# Fitting a small helical binder to ZapA

A tryptophan sits on a short strand of the bacterial cell division protein ZapA, beside a helical surface of mixed nonpolar and charged residues. A 78-residue minibinder is modelled against this site, lying on it with its first and third helices.

The target sequence: MFEVKIILGENSYPLKISSKIVSDAQDYFNKLDADMNKGWKMSKSWVDNPNQVQRCQIVADRLFTSVHLGKKETAILMAAYILNQMPDVKTIDIDTTGNMEDTIFLKE

The starting binder: NNESDWERPERALLKAFKKAKVFIKKTEGKKITMKLIDDAVAKAMAEANGDPEDVWAAKALIDNLIVLKELQEAGDQQ

Folding the sequences together gives this model.
């Protein structure tokens, strides 16, 4: 069981994510990684091969959209990707200003 | 927001993963289109046969397959 806090501006959302979600989603995560391996436009610049932090920032931007639209299943899945990559993260402070590179992953 | 609000979405997502795996294999090396997504979801809805938990899972499937399509399109827009 993972516990993580999602910060969206002034709002805070606690999530509990089953380890079974992470273990069962590996094919989905592999597909996301395969698409990001092609390169990604991060806000203002093209990145040929996003590193682990950059991929988590890309996914966190989708997590923000999912929470905003009330798509809980998608939000869980995006958070699960981040926890699969960074299992010791406790807080995801998501940028809401259009600069996804400003998103921060905190171990506390 | 309370933690019980997340238990049903997790259950639905776990059910959706089985069909998502099939979709990912069938679309390997192909452009993901809304027609392919709609076909996969229609099959899932038919197999649900009105079962509320399986209907919920089919709805979770469509949302997560659309994310795959959107991310593929963004990655292809070099």
């Amino acid at each position: 069981m993972f516990e993580v806090k999602i910060i969206l501006g002034e709002n805070s959302y606690p999530l509990k994510i089953s380890s079974k979600i992470v273990s069962d989603a590996q094919d989905y995560f592999n597909k996301l990684d395969a698409d990001m391996n092609k390169g990604w436009k991060m806000s203002k610049s093209w990145v040929d091969n996003p590193n682990q932090v950059q991929r988590c920032q890309i996914v966190a931007d989708r997590l923000f959209t999912s929470v905003h639209l009330g798509k809980k299943e998608t939000a869980i899945l995006m958070a699960a990707y981040i926890l699969n990559q960074m299992p010791d993260v406790k807080t995801i402070d998501i940028d809401t200003t259009g600069n996804m590179e400003d998103t921060i992953f905190l171990k506390e | 927001n309370n933690e019980s609000d997340w238990e049903r979405p997790e259950r639905a997502l776990l059910k959706a993963f089985k069909k998502a795996k099939v979709f990912i294999k069938k679309t390997e090396g192909k452009k993901i289109t809304m027609k392919l997504i709609d076909d996969a979801v229609a099959k899932a809805m038919a197999e649900a046969n009105g079962d509320p938990e399986d209907v919920w899972a089919a709805k979770a499937l469509i949302d997560n397959l659309i994310v795959l399509k959107e991310l593929q399109e963004a990655g292809d827009q070099q």

Every structure here is a prediction, and every effect on binding is computed from those structures rather than measured. Each design makes swaps in the parent sequence, the best binder so far.

## Along the third helix

Are Asn64Asp and Ala74Gln together favourable for binding? Strongly unfavourable, the prediction says. Asp64 keeps a backbone hydrogen bond to the target's Tyr28, but loses asparagine's packing there and its hydrogen bond to Thr74. Gln74 rests on ZapA's Trp40, as alanine did. A charge may fit poorly at position 64, though neither swap is tested alone.

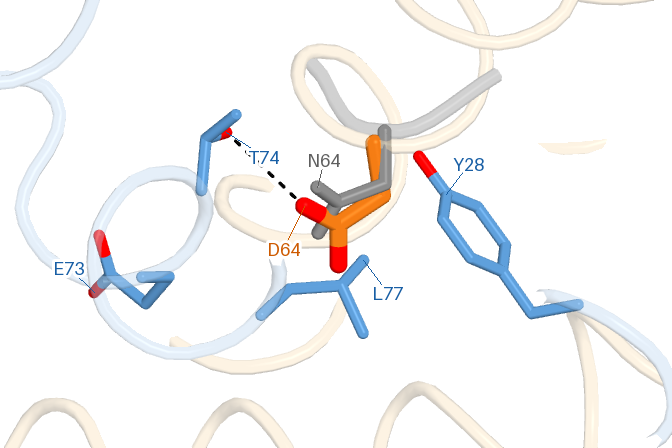
Asn64Asp beside target Tyr28, Thr74 and Leu77, with the old side chain gray, the new one orange and target residues blue. These views use one predicted model apiece and draw its polar contacts as dashes; the text follows the consensus of the predictions, so the two can differ.

Would Leu71Phe be worth keeping? Yes, predicted binding improves greatly, and this becomes the parent sequence. Leucine touches the target's Leu32 and Trp40, while phenylalanine also reaches Met36, Ile58, Val59 and Arg62. The larger side chain probably fills this mostly nonpolar pocket better.

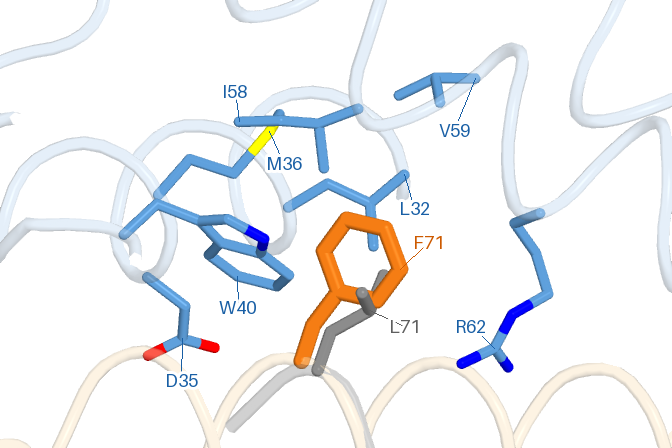
Leu71Phe among target Leu32, Met36, Trp40, Ile58, Val59 and Arg62.

With Ala74Asn, would the complex be more or less stable? About equally stable in the model, so alanine stays. Both residues lean on ZapA's Trp40, and the amide finds no additional partner.

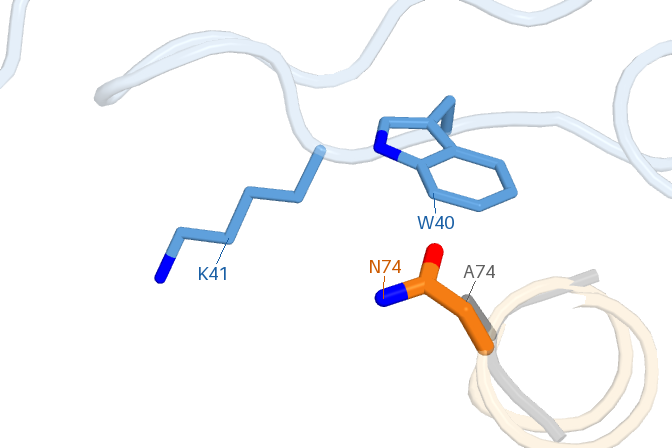
Ala74Asn near target Trp40 and Lys41.

Do Trp56Asn and Phe71Met tend to improve or spoil binding? They are predicted to do neither, and are not kept. Asn56 gives up tryptophan's hydrogen bond to target Glu73. Met71 loses ZapA's Ile58 and Val59 but still reaches Leu32, Met36, Trp40 and Arg62, suggesting that a long, flexible nonpolar chain can stand in for the ring.

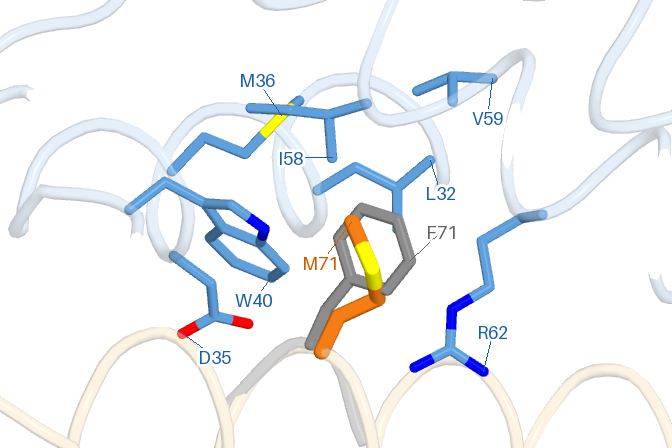
Phe71Met among target Leu32, Met36, Trp40 and Arg62.

## The first helix and its neighbours

Is Phe17Leu favourable or unfavourable? Favourable for predicted binding, and it joins the parent sequence. Leucine keeps the contacts with target Asp24, Ala25 and Leu77 but loses Ile21, while the binder's Asn64 gains packing against target Thr74. A smaller side chain may let the helices settle better, although the local contacts alone do not explain the gain.

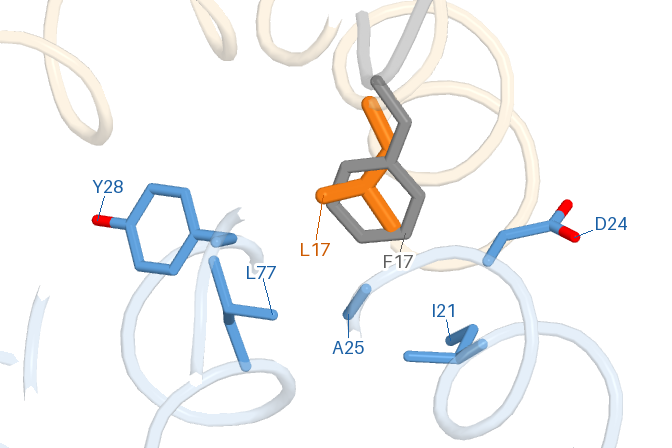
Phe17Leu beside target Ile21, Asp24, Ala25 and Leu77.

Would Trp6Tyr with Lys21His be worth adopting? Not especially, as computed binding barely changes. Tyr6 holds on to ZapA's Leu15 but lets go of Lys72 and Ile76. His21 hydrogen-bonds to target Asp27, which lysine simply lay against. The changes may offset each other, or both may matter little.

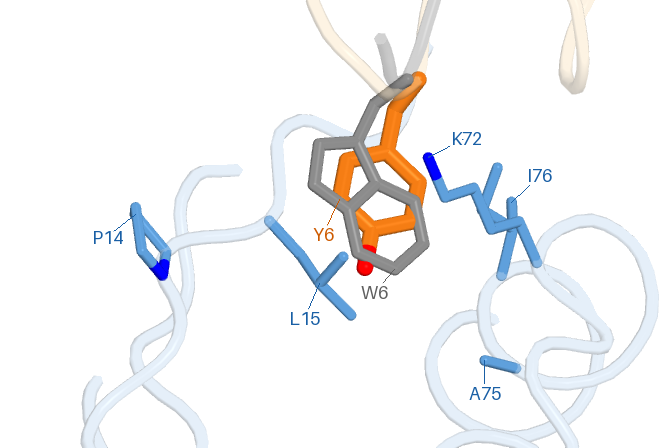
Trp6Tyr near target Leu15, Lys72 and Ile76.

Would Pro9Ala and Trp56Arg make the complex more or less stable? More stable, by prediction, and both enter the parent sequence. Ala9 touches target Lys72 and Glu73 just as proline did. Arg56 replaces a hydrogen bond to that glutamate with a salt bridge. Charge pairing may help, and alanine generally suits a helix better than proline, so the credit cannot be assigned.

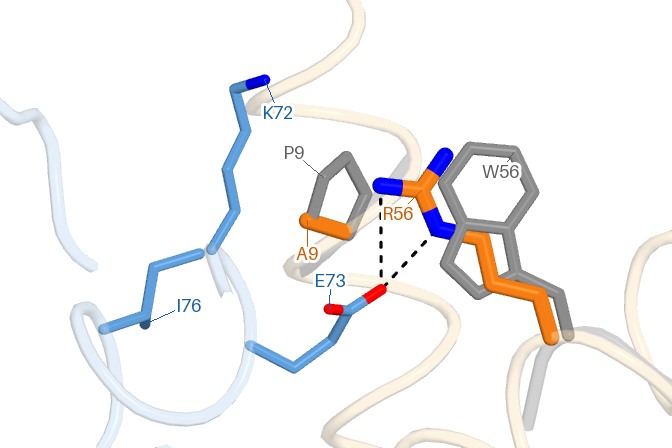
Pro9Ala and Trp56Arg with target Lys72, Glu73 and Ile76.

Does Leu36Asp improve or spoil binding? It seems to do neither in the model, and leucine stays. This position lies on the binder's second helix, where neither residue makes lasting contact with ZapA.

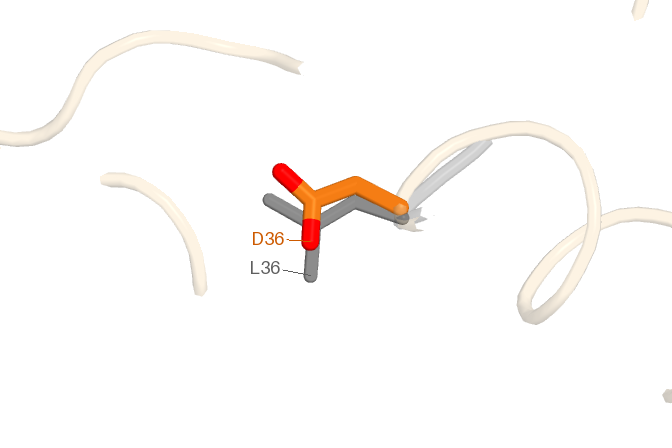
Leu36Asp, with no target residue close enough to draw.

## Across the two-helix face

Are Glu10Gln and Val67Phe favourable or unfavourable? The pair looks neutral in the prediction and is dropped. Gln10 retains a hydrogen bond to the target backbone at Ser18 and adds one at Lys16. Phe67 presses against ZapA's Tyr28, Leu32, Arg62, Thr74 and Met78, which valine only grazes. However, the binder's Glu70 loses its salt bridge to target Arg62, and binder Leu68 and Phe71 lose some packing, perhaps cancelling the gains.

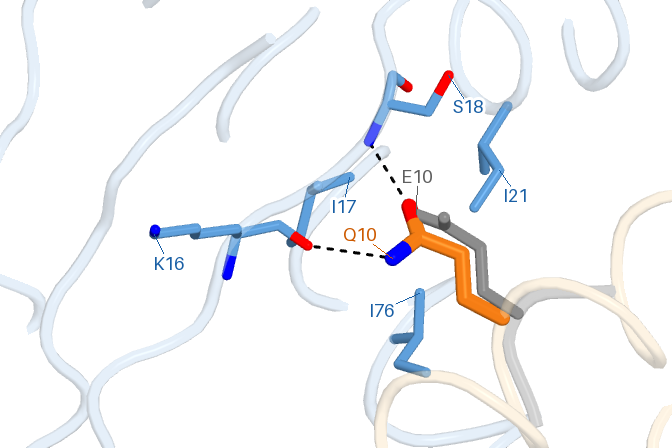
Glu10Gln beside target Lys16, Ile17, Ser18 and Ile21.

Would Leu17Arg and Leu68Phe be worth keeping? No, predicted binding declines. Arg17 forms salt bridges with target Asp24 and Asp27 but gives up Ile21 and Leu77, both of which leucine touches in the current parent sequence. Phe68 keeps ZapA's Tyr28 and Lys31 but loses Leu32. The new charge pairs apparently fail to repay the lost nonpolar packing.

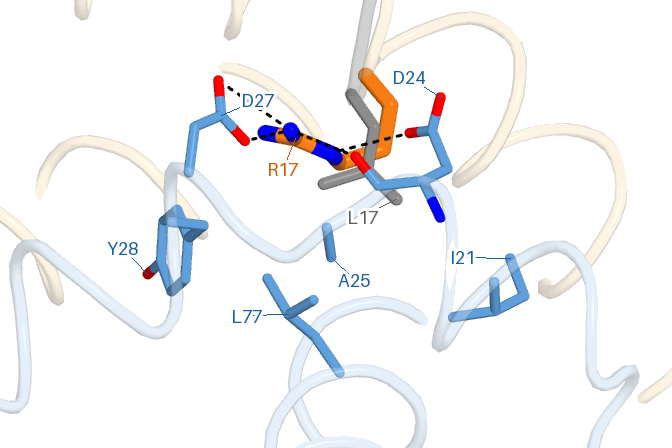
Leu17Arg among target Ile21, Asp24, Asp27 and Leu77.

If Ile24Arg and Gln77Asn went in, would the complex gain or lose stability? It is modelled as about equally stable, so neither is carried forward. Arg24 trades packing on target Tyr28 for contact with Lys31 and a salt bridge to Asp27, possibly an even exchange. Asn77 loses only glutamine's faint brush with ZapA's Trp46.

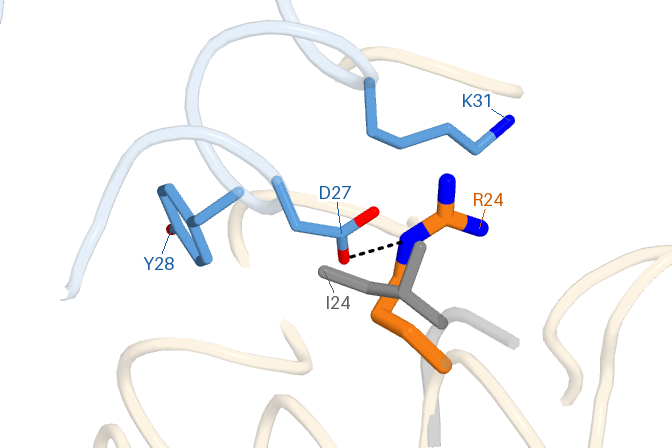
Ile24Arg near target Asp27, Tyr28 and Lys31.

Do Arg56Lys and Asn64Tyr help or spoil binding? They spoil it badly in the prediction and are discarded. Lys56, though still positive, loses the salt bridge to target Glu73. Tyr64 keeps the backbone hydrogen bond to ZapA's Tyr28 and reaches Glu73, but neither touches nor hydrogen-bonds to Thr74. Either swap could be responsible, although Asp64 lost the same hydrogen bond in another design that fared much worse.

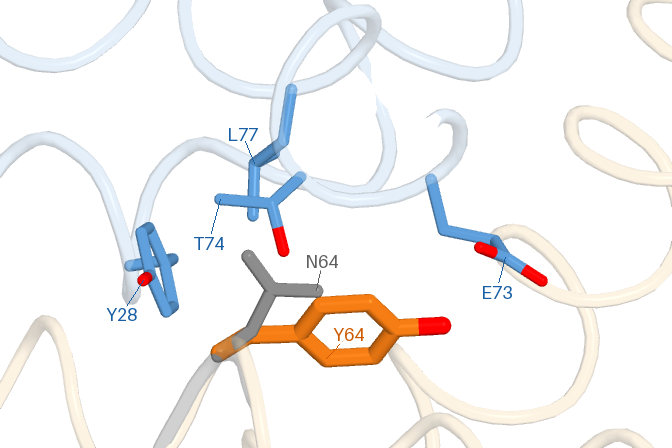
Asn64Tyr beside target Tyr28, Glu73, Thr74 and Leu77.

## The charged rim

Is Leu14Glu favourable for binding? It is computed to be neutral, and leucine stays. Glutamate preserves the packing on target Lys20 and Ile21 and adds a salt bridge to that lysine. It also sits near ZapA's negative Asp24, so repulsion may offset the attraction.

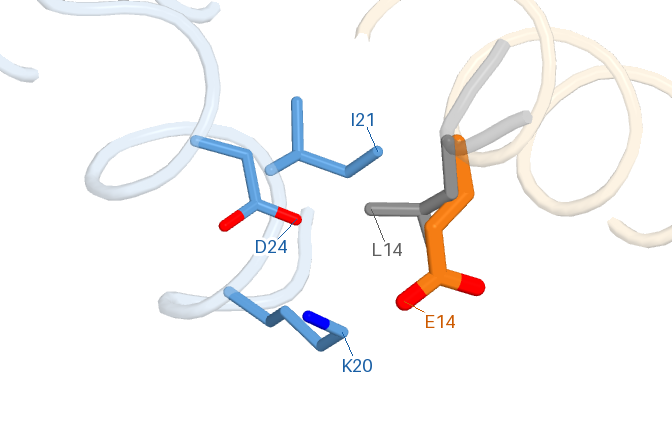
Leu14Glu near target Lys20, Ile21 and Asp24.

Would Asp5Glu and Ile62Tyr earn a place? Not especially, since expected binding hardly moves. Glu5 still touches target Lys72 but lacks aspartate's salt bridge, suggesting that this pairing contributes little. Binder position 62 has no consistent contact with ZapA before or after.

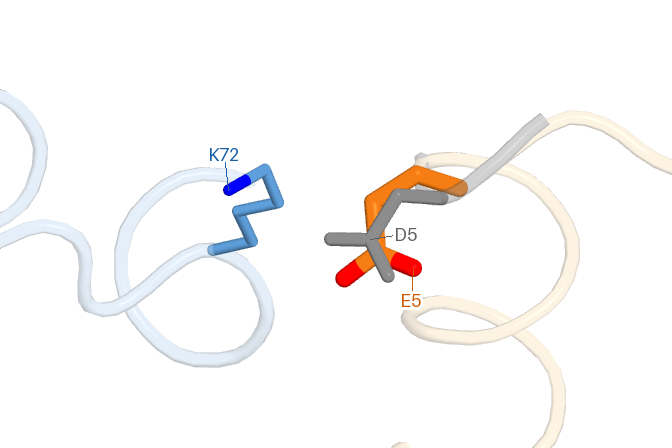
Asp5Glu beside target Lys72.

## Around ZapA's Trp40

With Ile32Gln and Phe71His, is the complex more or less stable? Far less stable by prediction, and the parent sequence stands. In the parent, binder Ile32 only skims target Lys31, while Phe71 fills the pocket beside ZapA's Trp40. The variant cannot be placed reliably, so its contacts are unknown. Polar histidine plausibly suits that pocket poorly, but the loop swap could also disturb the binder.

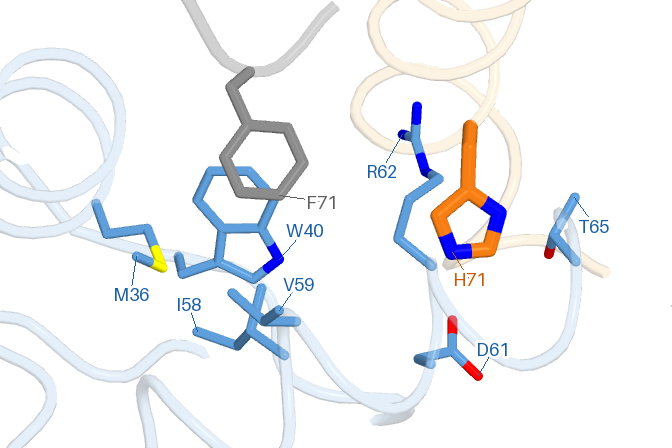
Phe71His, laid onto the parent's pose, near target Met36, Trp40, Ile58, Val59 and Arg62.

Do Phe71Leu and Gln72Asn tend to improve or spoil binding? They are predicted to spoil it, and are not kept. Leu71 retains target Leu32, Met36 and Trp40 but falls short of Ile58, Val59 and Arg62. Asn72 stays against ZapA's Asp35 and adds a hydrogen bond to it. Given the earlier result for Leu71Phe alone, the shorter reach at position 71 is the likely cause.

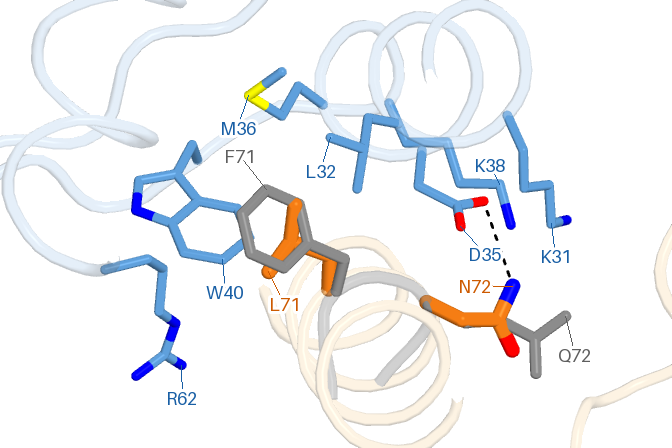
Phe71Leu and Gln72Asn among target Leu32, Asp35, Met36, Trp40 and Arg62.

## The whole interface

The best design of the series carries Pro9Ala, Phe17Leu, Trp56Arg and Leu71Phe. Its interface is modelled with confidence, and its predicted binding is far better than that of the start.

Its sequence: NNESDWERAERALLKALKKAKVFIKKTEGKKITMKLIDDAVAKAMAEANGDPEDVRAAKALIDNLIVLKEFQEAGDQQ

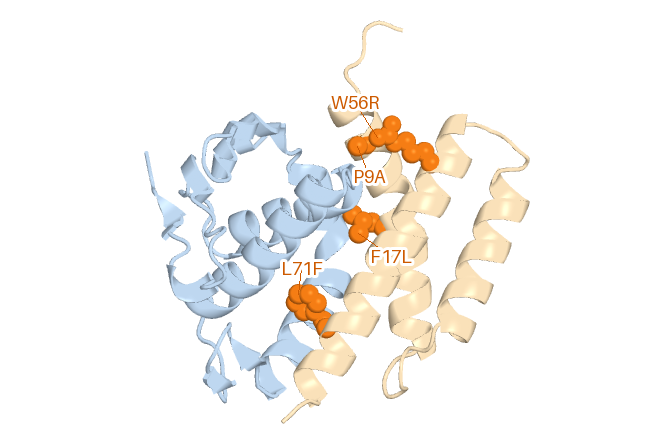
The final complex, with ZapA pale blue, the binder pale orange and side chains that differ from the start as orange spheres.

The predictions favour a large nonpolar side chain at binder position 71, reaching across the target's pocket from Leu32 and Trp40 to Arg62. Phenylalanine has the clearest support, and methionine appears tolerable. At binder position 17, facing ZapA's Ala25 and Leu77, they prefer leucine to phenylalanine.

On the less direct evidence of paired swaps, they favour asparagine at binder position 64, hydrogen-bonded to target Thr74, and the combination of alanine at 9 with arginine at 56, beside target Glu73. The binder's Leu13 and Leu68 supply further nonpolar packing.

The choices to avoid, several of them seen only in pairs, are leucine or histidine at 71, aspartate or tyrosine at 64, and arginine at 17 together with phenylalanine at 68. Designs with extra salt bridges from binder positions 14 or 24 bring no predicted gain, so the fit of the pocket and the central contacts deserves attention first.